# A helical minibinder against a ketosteroid isomerase-like protein

The target is a ketosteroid isomerase-like protein from Streptomycetaceae, possibly one domain of a longer chain. Its binding site combines helices and a neighboring strand, with proline, leucine and aromatic side chains lying among polar ones.

Target sequence: MHSINFNEGTTMSASVIQFFYEAMKSQDPAALATSLADDVVIAEPSALPYGGTTTSRDEFFQKVPGWLNQFSTWQFVEGEIFGDGDRLAGLWSAVFTAHASGETFRYQQFERYEVRGRAISKVDVYQSDTQGLIDFFKKNGPAW

Starting binder, 78 residues: SKEEQVEEKKERIEKAKKRIVEVVKEAEELIAKAGSGMEISNIIWLSGIELVGLALMIIRDKREIEELEEEIEEERRQ

Predicted structure:
Amino acid sequence: MHSINFNEGTTMSASVIQFFYEAMKSQDPAALATSLADDVVIAEPSALPYGGTTTSRDEFFQKVPGWLNQFSTWQFVEGEIFGDGDRLAGLWSAVFTAHASGETFRYQQFERYEVRGRAISKVDVYQSDTQGLIDFFKKNGPAW
Amino acid sequence: SKEEQVEEKKERIEKAKKRIVEVVKEAEELIAKAGSGMEISNIIWLSGIELVGLALMIIRDKREIEELEEEIEEERRQ
């Protein structure tokens, strides 16, 4: 049984996104890797210090530890999945804490997905508060 | 050249193996300094992501080396 409820008519593609969210919530690196195609394209907002596009799962996994290293804690809060099999998106949030200051930031992203088979093949990322996130990094973390 | 690509990938694999050892040591040091279970969970999560990424890169590079070496051998027979 899935841990997040689907609406009636949910496709297998939406269940892939469900699995992706559960991997993040459980902090399960192997499940996270399984949810992504080996050639996944992930496009981050260019205004962010880590912005730009990665074009493989390996490249993305090399990038993520630098991002997570900015926080003493990181916790997935919730996610909601929208759309059908070929038009698929989600909105999810997490809360993270700066190492020294203890200041928290609520991180929320809207993402458009493409799925191939049982894995995500494309993620287009839209940050809800890009400037707030930039300011948080400037105040609380080492430069990216 | 294909031979240069093979050597570059072999070097990358050896660097990845060394990085795996470093990631474990760094994680142990961070855990020793952690102030809460949530901080420990994040360290394990961060370290695990990097370790999985290194393992996947090693698997890919080994496969590509095998493919390149087959191509080199085929070219030598021609």

The binder meets this site with its second helix. Its Trp45, Leu46 and Ile49 cover a patch that includes target Pro29, Leu32, Phe61, Pro65 and Trp74, while its Arg60 forms a salt bridge with target Asp58. All structures and effects on binding described here are computed rather than measured.

## Glu39→Lys, Leu46→Ile and Gly53→Ala

The starting binder serves as the working design until another improves on it. Its Glu39 rests on target Ser72 and Thr73, its Leu46 lies against Pro65, Leu68 and Asn69, and its Gly53 grazes Asp58 and Phe61. Together, the three swaps are predicted to weaken binding, and none is kept.

Ile46 retains the same partners and Ala53 meets target Phe61, but Lys39 makes only faint contact, and binder Trp45 loses target Trp74. No single swap can be blamed.

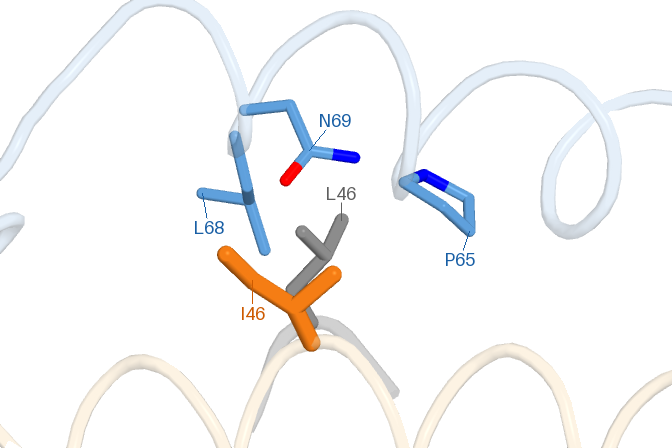
Leu46→Ile beside target Pro65, Leu68 and Asn69, with the old side chain gray, the new one orange and target residues blue. These views use one predicted model apiece and draw its polar contacts as dashes; the discussion ignores those that don't recur across predictions.

## Leu56→Arg

Binder Leu56, which just reaches target Ala33, Arg57 and Asp58, becomes arginine. Predicted affinity declines steeply from that of the working design.

The variant cannot be placed reliably, so its contacts are unknown. Repulsion from target Arg57 is one possible cause.

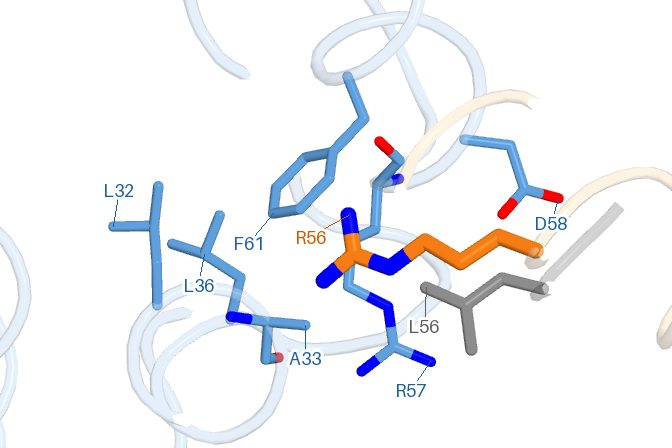
Leu56→Arg laid onto the earlier pose, near target Ala33, Arg57 and Asp58.

## Trp45→Thr

Binder Trp45 spreads across target Met24, Gln27, Asp28, Pro29, Leu32 and Trp74. With threonine in its place, the binder is expected to underperform the working design.

Thr45 finds no lasting partner, and the binder adopts a different pose. The large ring probably helps to locate the helix on the target.

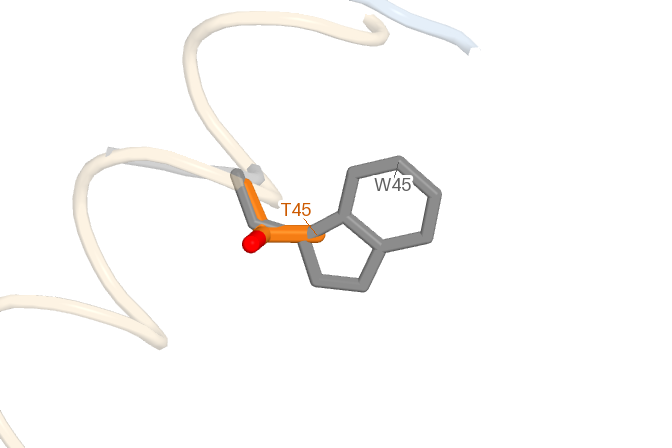
Trp45→Thr with the old binder laid onto the new pose, where no target residue is near enough to draw.

## Trp45→Phe

The same tryptophan, spanning the patch around target Pro29 and Trp74, now becomes phenylalanine. With this swap, the binder's modelled hold tightens, and the variant becomes the working design.

Phe45 keeps target Gln27, Asp28, Pro29 and Trp74. Elsewhere, binder Ile43 gains a backbone hydrogen bond to target Asn69 and contact with His99, and binder Leu54 reaches target Gln62. The smaller ring may preserve aromatic packing while letting the rest of the helix settle.

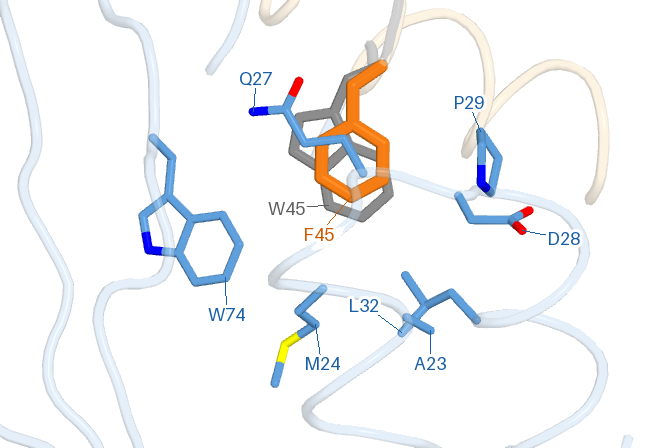
Trp45→Phe among target Met24, Gln27, Asp28, Pro29, Leu32 and Trp74.

## Met38→Ala, Gly48→Val and Ile49→Leu

In the working design, Met38 has no stable partner, Gly48 skims target Pro29, and Ile49 sits against target Pro29, Leu32, Phe61 and Pro65. On this prediction, swapping all three would make binding stronger, and they are carried forward.

Val48 now presses on Pro29, Leu49 keeps the isoleucine's partners, and Ala38 remains unengaged. Binder Leu30 gains target His99, and binder Asn42 gains packing and a backbone hydrogen bond with target Gln27. In exchange, binder Glu39 loses a hydrogen bond to His99 and binder Val52 leaves Pro29. Better coverage of the nonpolar patch is plausible, but the credit belongs to the group.

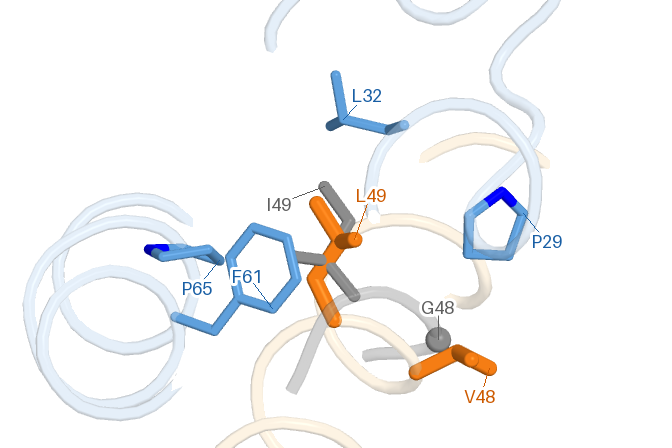
Gly48→Val and Ile49→Leu against target Pro29, Leu32, Phe61 and Pro65.

## Met57→Gly

Binder Met57 leans on target Gln62, and glycine removes its side chain altogether. Computed affinity improves, so Gly57 joins the working design.

Gly57 only brushes target Asp58 and Gln62, but binder Arg60 gains a salt bridge to target Asp38. Although glycine usually costs helix stability, shedding bulk here may let the arginine reach its new partner.

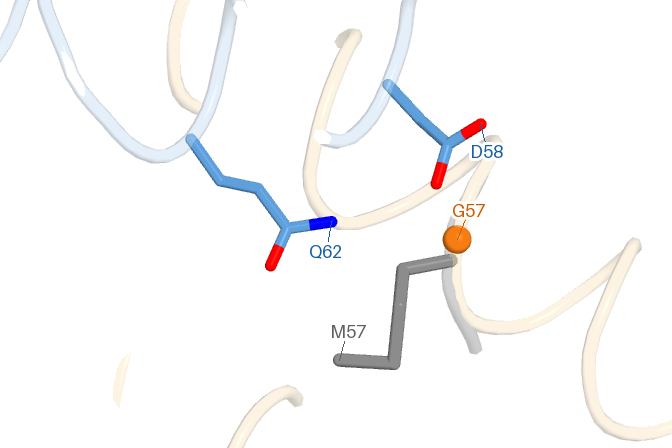
Met57→Gly near target Asp58 and Gln62.

## Glu39→Met

Binder Glu39 makes glancing contact with target Thr73 and His99. The binder carrying methionine here matches the working design in predicted binding, near enough that glutamate stays.

Met39 settles against His99, while binder Ile43 loses its contact with that histidine. One interaction seems to replace another.

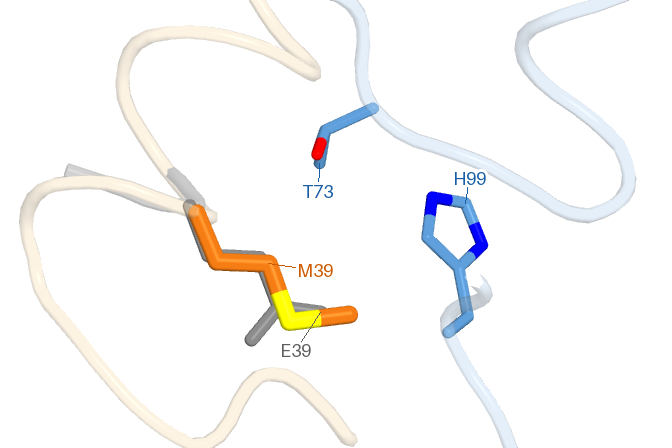
Glu39→Met beside target Thr73 and His99.

## Leu46→Phe

Binder Leu46, seated on target Pro65, Leu68 and Asn69, gives way to an aromatic ring. The modelled grip stays about the same, and leucine is retained.

Phe46 keeps those partners and adds target Trp74, but binder Ile43 again loses target His99. There appears to be room for a larger nonpolar group, without net benefit.

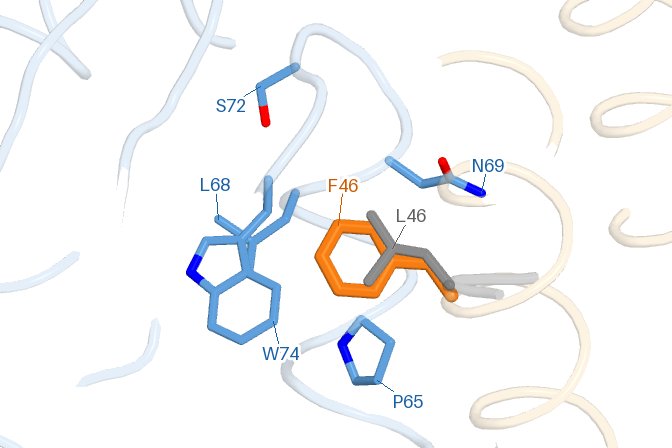
Leu46→Phe among target Pro65, Leu68, Asn69 and Trp74.

## Leu30→Phe, Gly53→Asn and Arg60→Asn

Leu30, on the binder's first helix, touches target Asn69 and His99. Binder Gly53 makes a backbone hydrogen bond to target Gln62. Binder Arg60 forms salt bridges with target Asp38 and Asp58 and also bonds to the Asp38 backbone. Replacing all three is predicted to make binding far weaker.

No dependable pose emerges. Asn60 cannot form salt bridges, and the other swaps add bulk that may crowd the interface, but their effects cannot be separated.

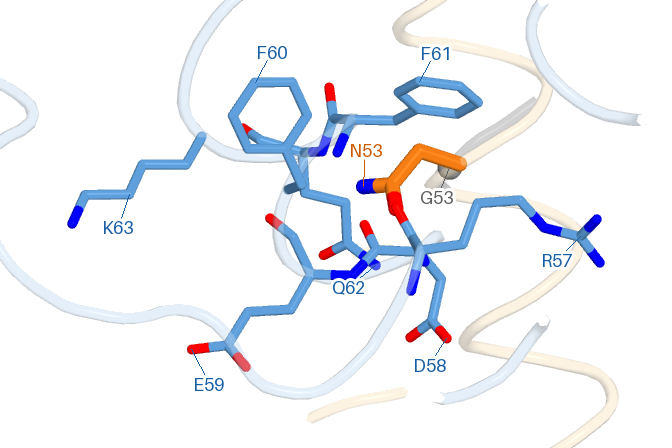
Gly53→Asn laid onto the earlier pose, near target Arg57, Asp58, Phe61 and Gln62.

## Val48→Ile

Binder Val48 rests against target Pro29, and isoleucine lengthens it by one carbon. Predicted affinity shows little departure from the working design, which keeps valine.

Ile48 meets the same proline, suggesting that either branched side chain covers it adequately.

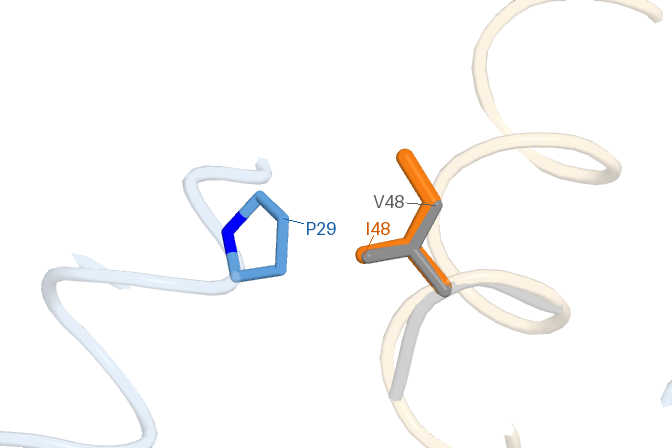
Val48→Ile against target Pro29.

## Gly53→Tyr

Binder Gly53, with its backbone hydrogen bond to target Gln62, is now changed alone. The tyrosine variant is expected to fall far short of the working design in binding.

Tyr53 keeps that bond, contacts target Ala33, Arg57, Asp58 and Phe61, and hydrogen-bonds to Arg57. However, binder Phe45 loses target Asp28, binder Val52 loses Phe61, and binder Arg60 loses its salt bridge to target Asp38. The ring probably acts as a wedge, gaining local contacts at the expense of the fit along the helix.

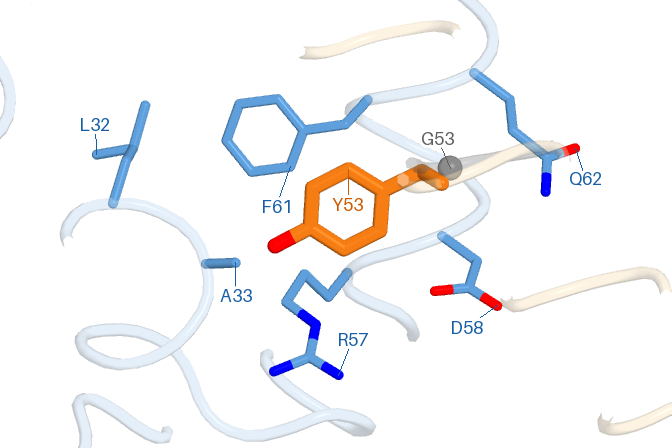
Gly53→Tyr among target Ala33, Arg57, Asp58, Phe61 and Gln62.

## Glu50→Thr

Binder Glu50 lightly touches target Phe61, Gln62, Pro65 and Gly66. With threonine present, the binder's hold is predicted to loosen.

Thr50 lies against Gly66 and hydrogen-bonds to its backbone, so the contacts do not explain the decline. Threonine's lower helix propensity may contribute.

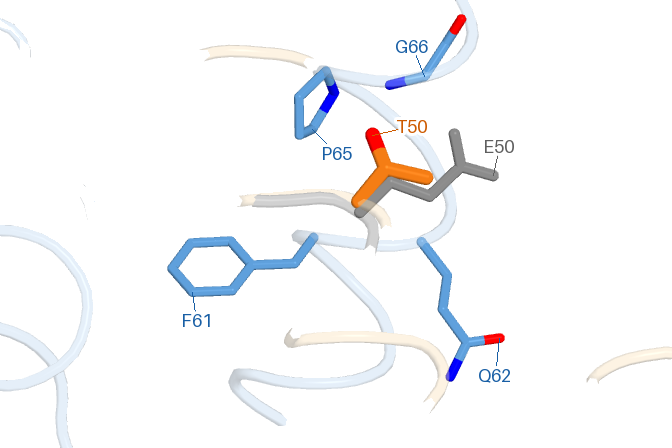
Glu50→Thr near target Phe61, Gln62, Pro65 and Gly66.

## Leu46→Arg

This swap places a charge where binder Leu46 meets target Pro65, Leu68 and Asn69. By the prediction, it would make binding much weaker.

Arg46 keeps those neighbors, reaches target Trp74 and hydrogen-bonds to the backbone of target Ser72. Since phenylalanine is tolerated, size alone is an unlikely cause. More probably, the new bond does not repay the cost of stripping water from a charged group.

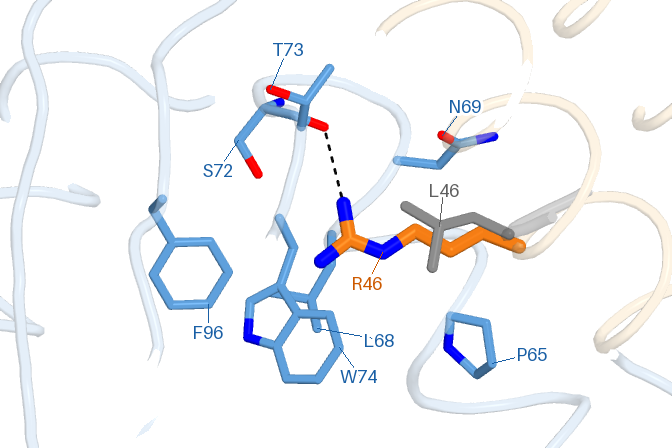
Leu46→Arg among target Pro65, Leu68, Asn69, Ser72 and Trp74.

## Phe45→Thr

Binder Phe45, which by now covers target Gln27, Asp28, Pro29, Leu32 and Trp74, becomes threonine. Computed affinity declines from that of the working design.

Thr45 touches Gln27 and Pro29 and hydrogen-bonds to the Gln27 backbone, but no longer reaches the others. As with the earlier threonine swap here, a small polar group seems a poor substitute for a broad ring.

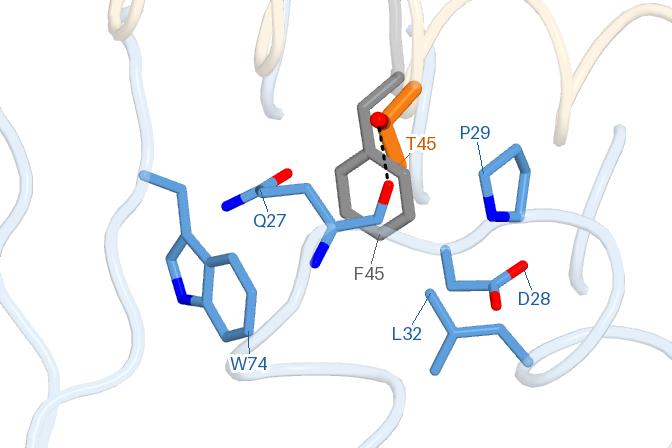
Phe45→Thr beside target Gln27, Asp28, Pro29, Leu32 and Trp74.

## Glu39→Ala

Binder Glu39, at the fringe of target Thr73 and His99, is trimmed to alanine. This design roughly equals the working design in modelled binding and is not adopted.

Ala39 merely grazes Thr73. Together with the methionine result, this suggests that the glutamate contributes little at this stage.

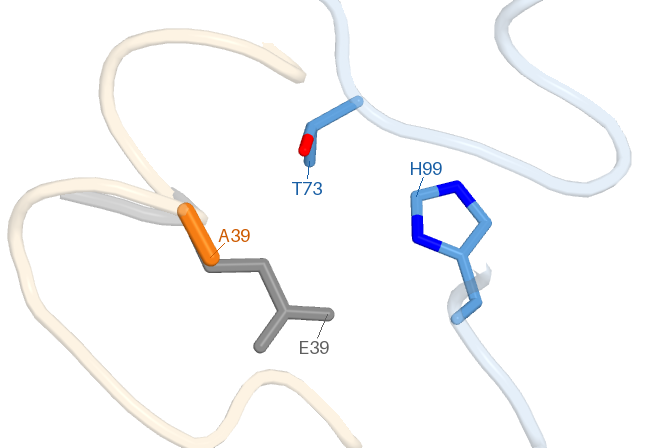
Glu39→Ala near target Thr73 and His99.

## Glu50→Arg

The charge of binder Glu50 is reversed where it skirts target Phe61, Gln62, Pro65 and Gly66. With arginine in place, the predicted hold loosens greatly.

Arg50 hydrogen-bonds to Gln62 and lies across Pro65 and Gly66, and binder Glu39 gains target His99. Yet binder Phe45 loses target Asp28, binder Val52 loses Phe61, and binder Gly53 loses its bond to Gln62. The long side chain may engage Gln62 in a way that shifts the helix.

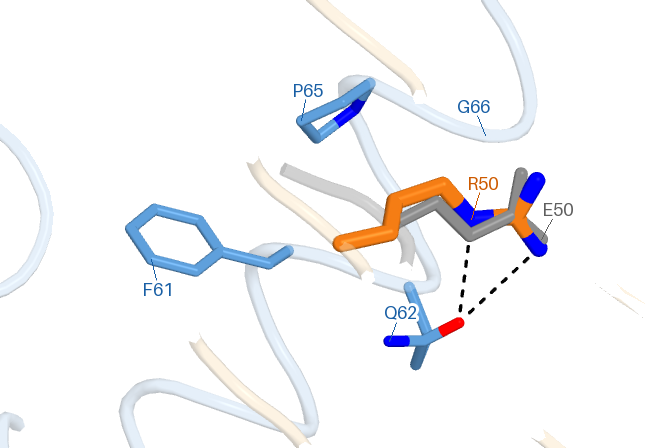
Glu50→Arg beside target Phe61, Gln62, Pro65 and Gly66.

## Ser41→Thr

Binder Ser41 scarcely reaches target Gln27, and threonine adds a methyl group. The swap is predicted to make little difference to binding, so serine remains.

Thr41 is just as marginal against Gln27, as would be expected at the edge of an interface.

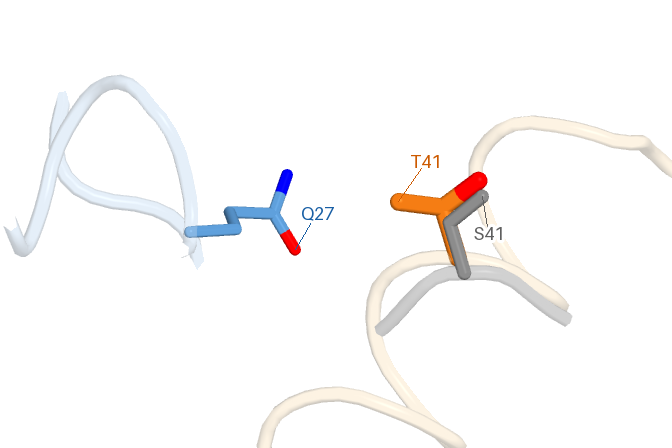
Ser41→Thr near target Gln27.

## Phe45→Lys

A flexible, charged chain replaces the binder's ring over target Gln27, Asp28, Pro29, Leu32 and Trp74. Predicted affinity drops far below that of the working design.

Of those partners Lys45 keeps only Gln27. It adds a hydrogen bond to the backbone of target Ser26, and binder Glu50 gains contact with target Gln62. These gains apparently cannot replace the lost nonpolar packing.

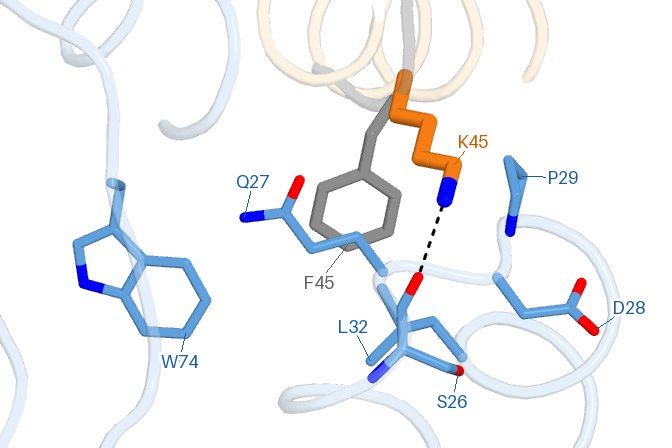
Phe45→Lys among target Ser26, Gln27, Pro29, Leu32 and Trp74.

## The resulting binder

The best design is the one completed by Met57→Gly, which also carries Met38→Ala, Trp45→Phe, Gly48→Val and Ile49→Leu. It is predicted to bind far better than the starting binder, and its interface is modelled with confidence.

Final sequence: SKEEQVEEKKERIEKAKKRIVEVVKEAEELIAKAGSGAEISNIIFLSVLELVGLALGIIRDKREIEELEEEIEEERRQ

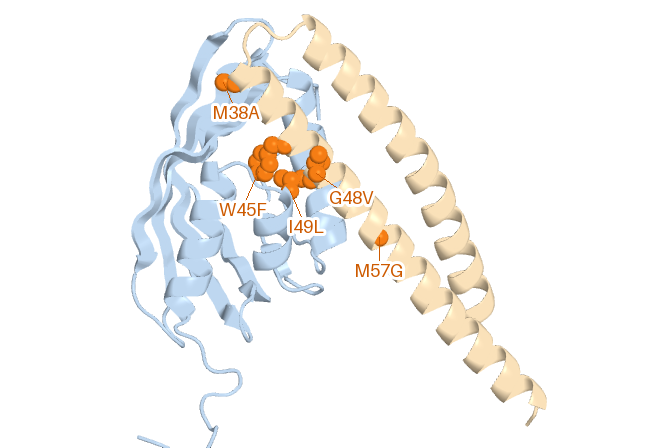
The whole final complex, with the target pale blue, the binder pale orange and side chains that differ from the start as orange spheres.

## What the target asks of a binder

The predictions favor a helix that lays a nonpolar face across target Pro29, Leu32, Phe61, Pro65 and Trp74. At binder position 45 they prefer an aromatic ring, phenylalanine over tryptophan. Position 46 takes leucine or phenylalanine, and position 48 valine or isoleucine. Leu49 and Val52 complete the face, although neither is tested alone.

Around this core, binder Asn42 hydrogen-bonds to the backbone of target Trp74, and binder Ile43 and Ser47 bond to target Asn69. Binder Leu30 and Ile43 cover target His99, binder Leu54 meets target Gln62, and binder Arg60 pairs with target Asp38 and Asp58. Near that arginine, the predictions favor glycine at binder positions 53 and 57. They also favor glutamate over threonine or arginine at 50, while positions 39 and 41 tolerate the single swaps tried.

The changes to avoid, on these predictions, are loss of the ring at 45, a bulky side chain at 53, and a positively charged one at 45, 46, 50 or 56. Several designs gain a hydrogen bond yet lose predicted affinity, so a new contact is best judged by what happens along the whole helix.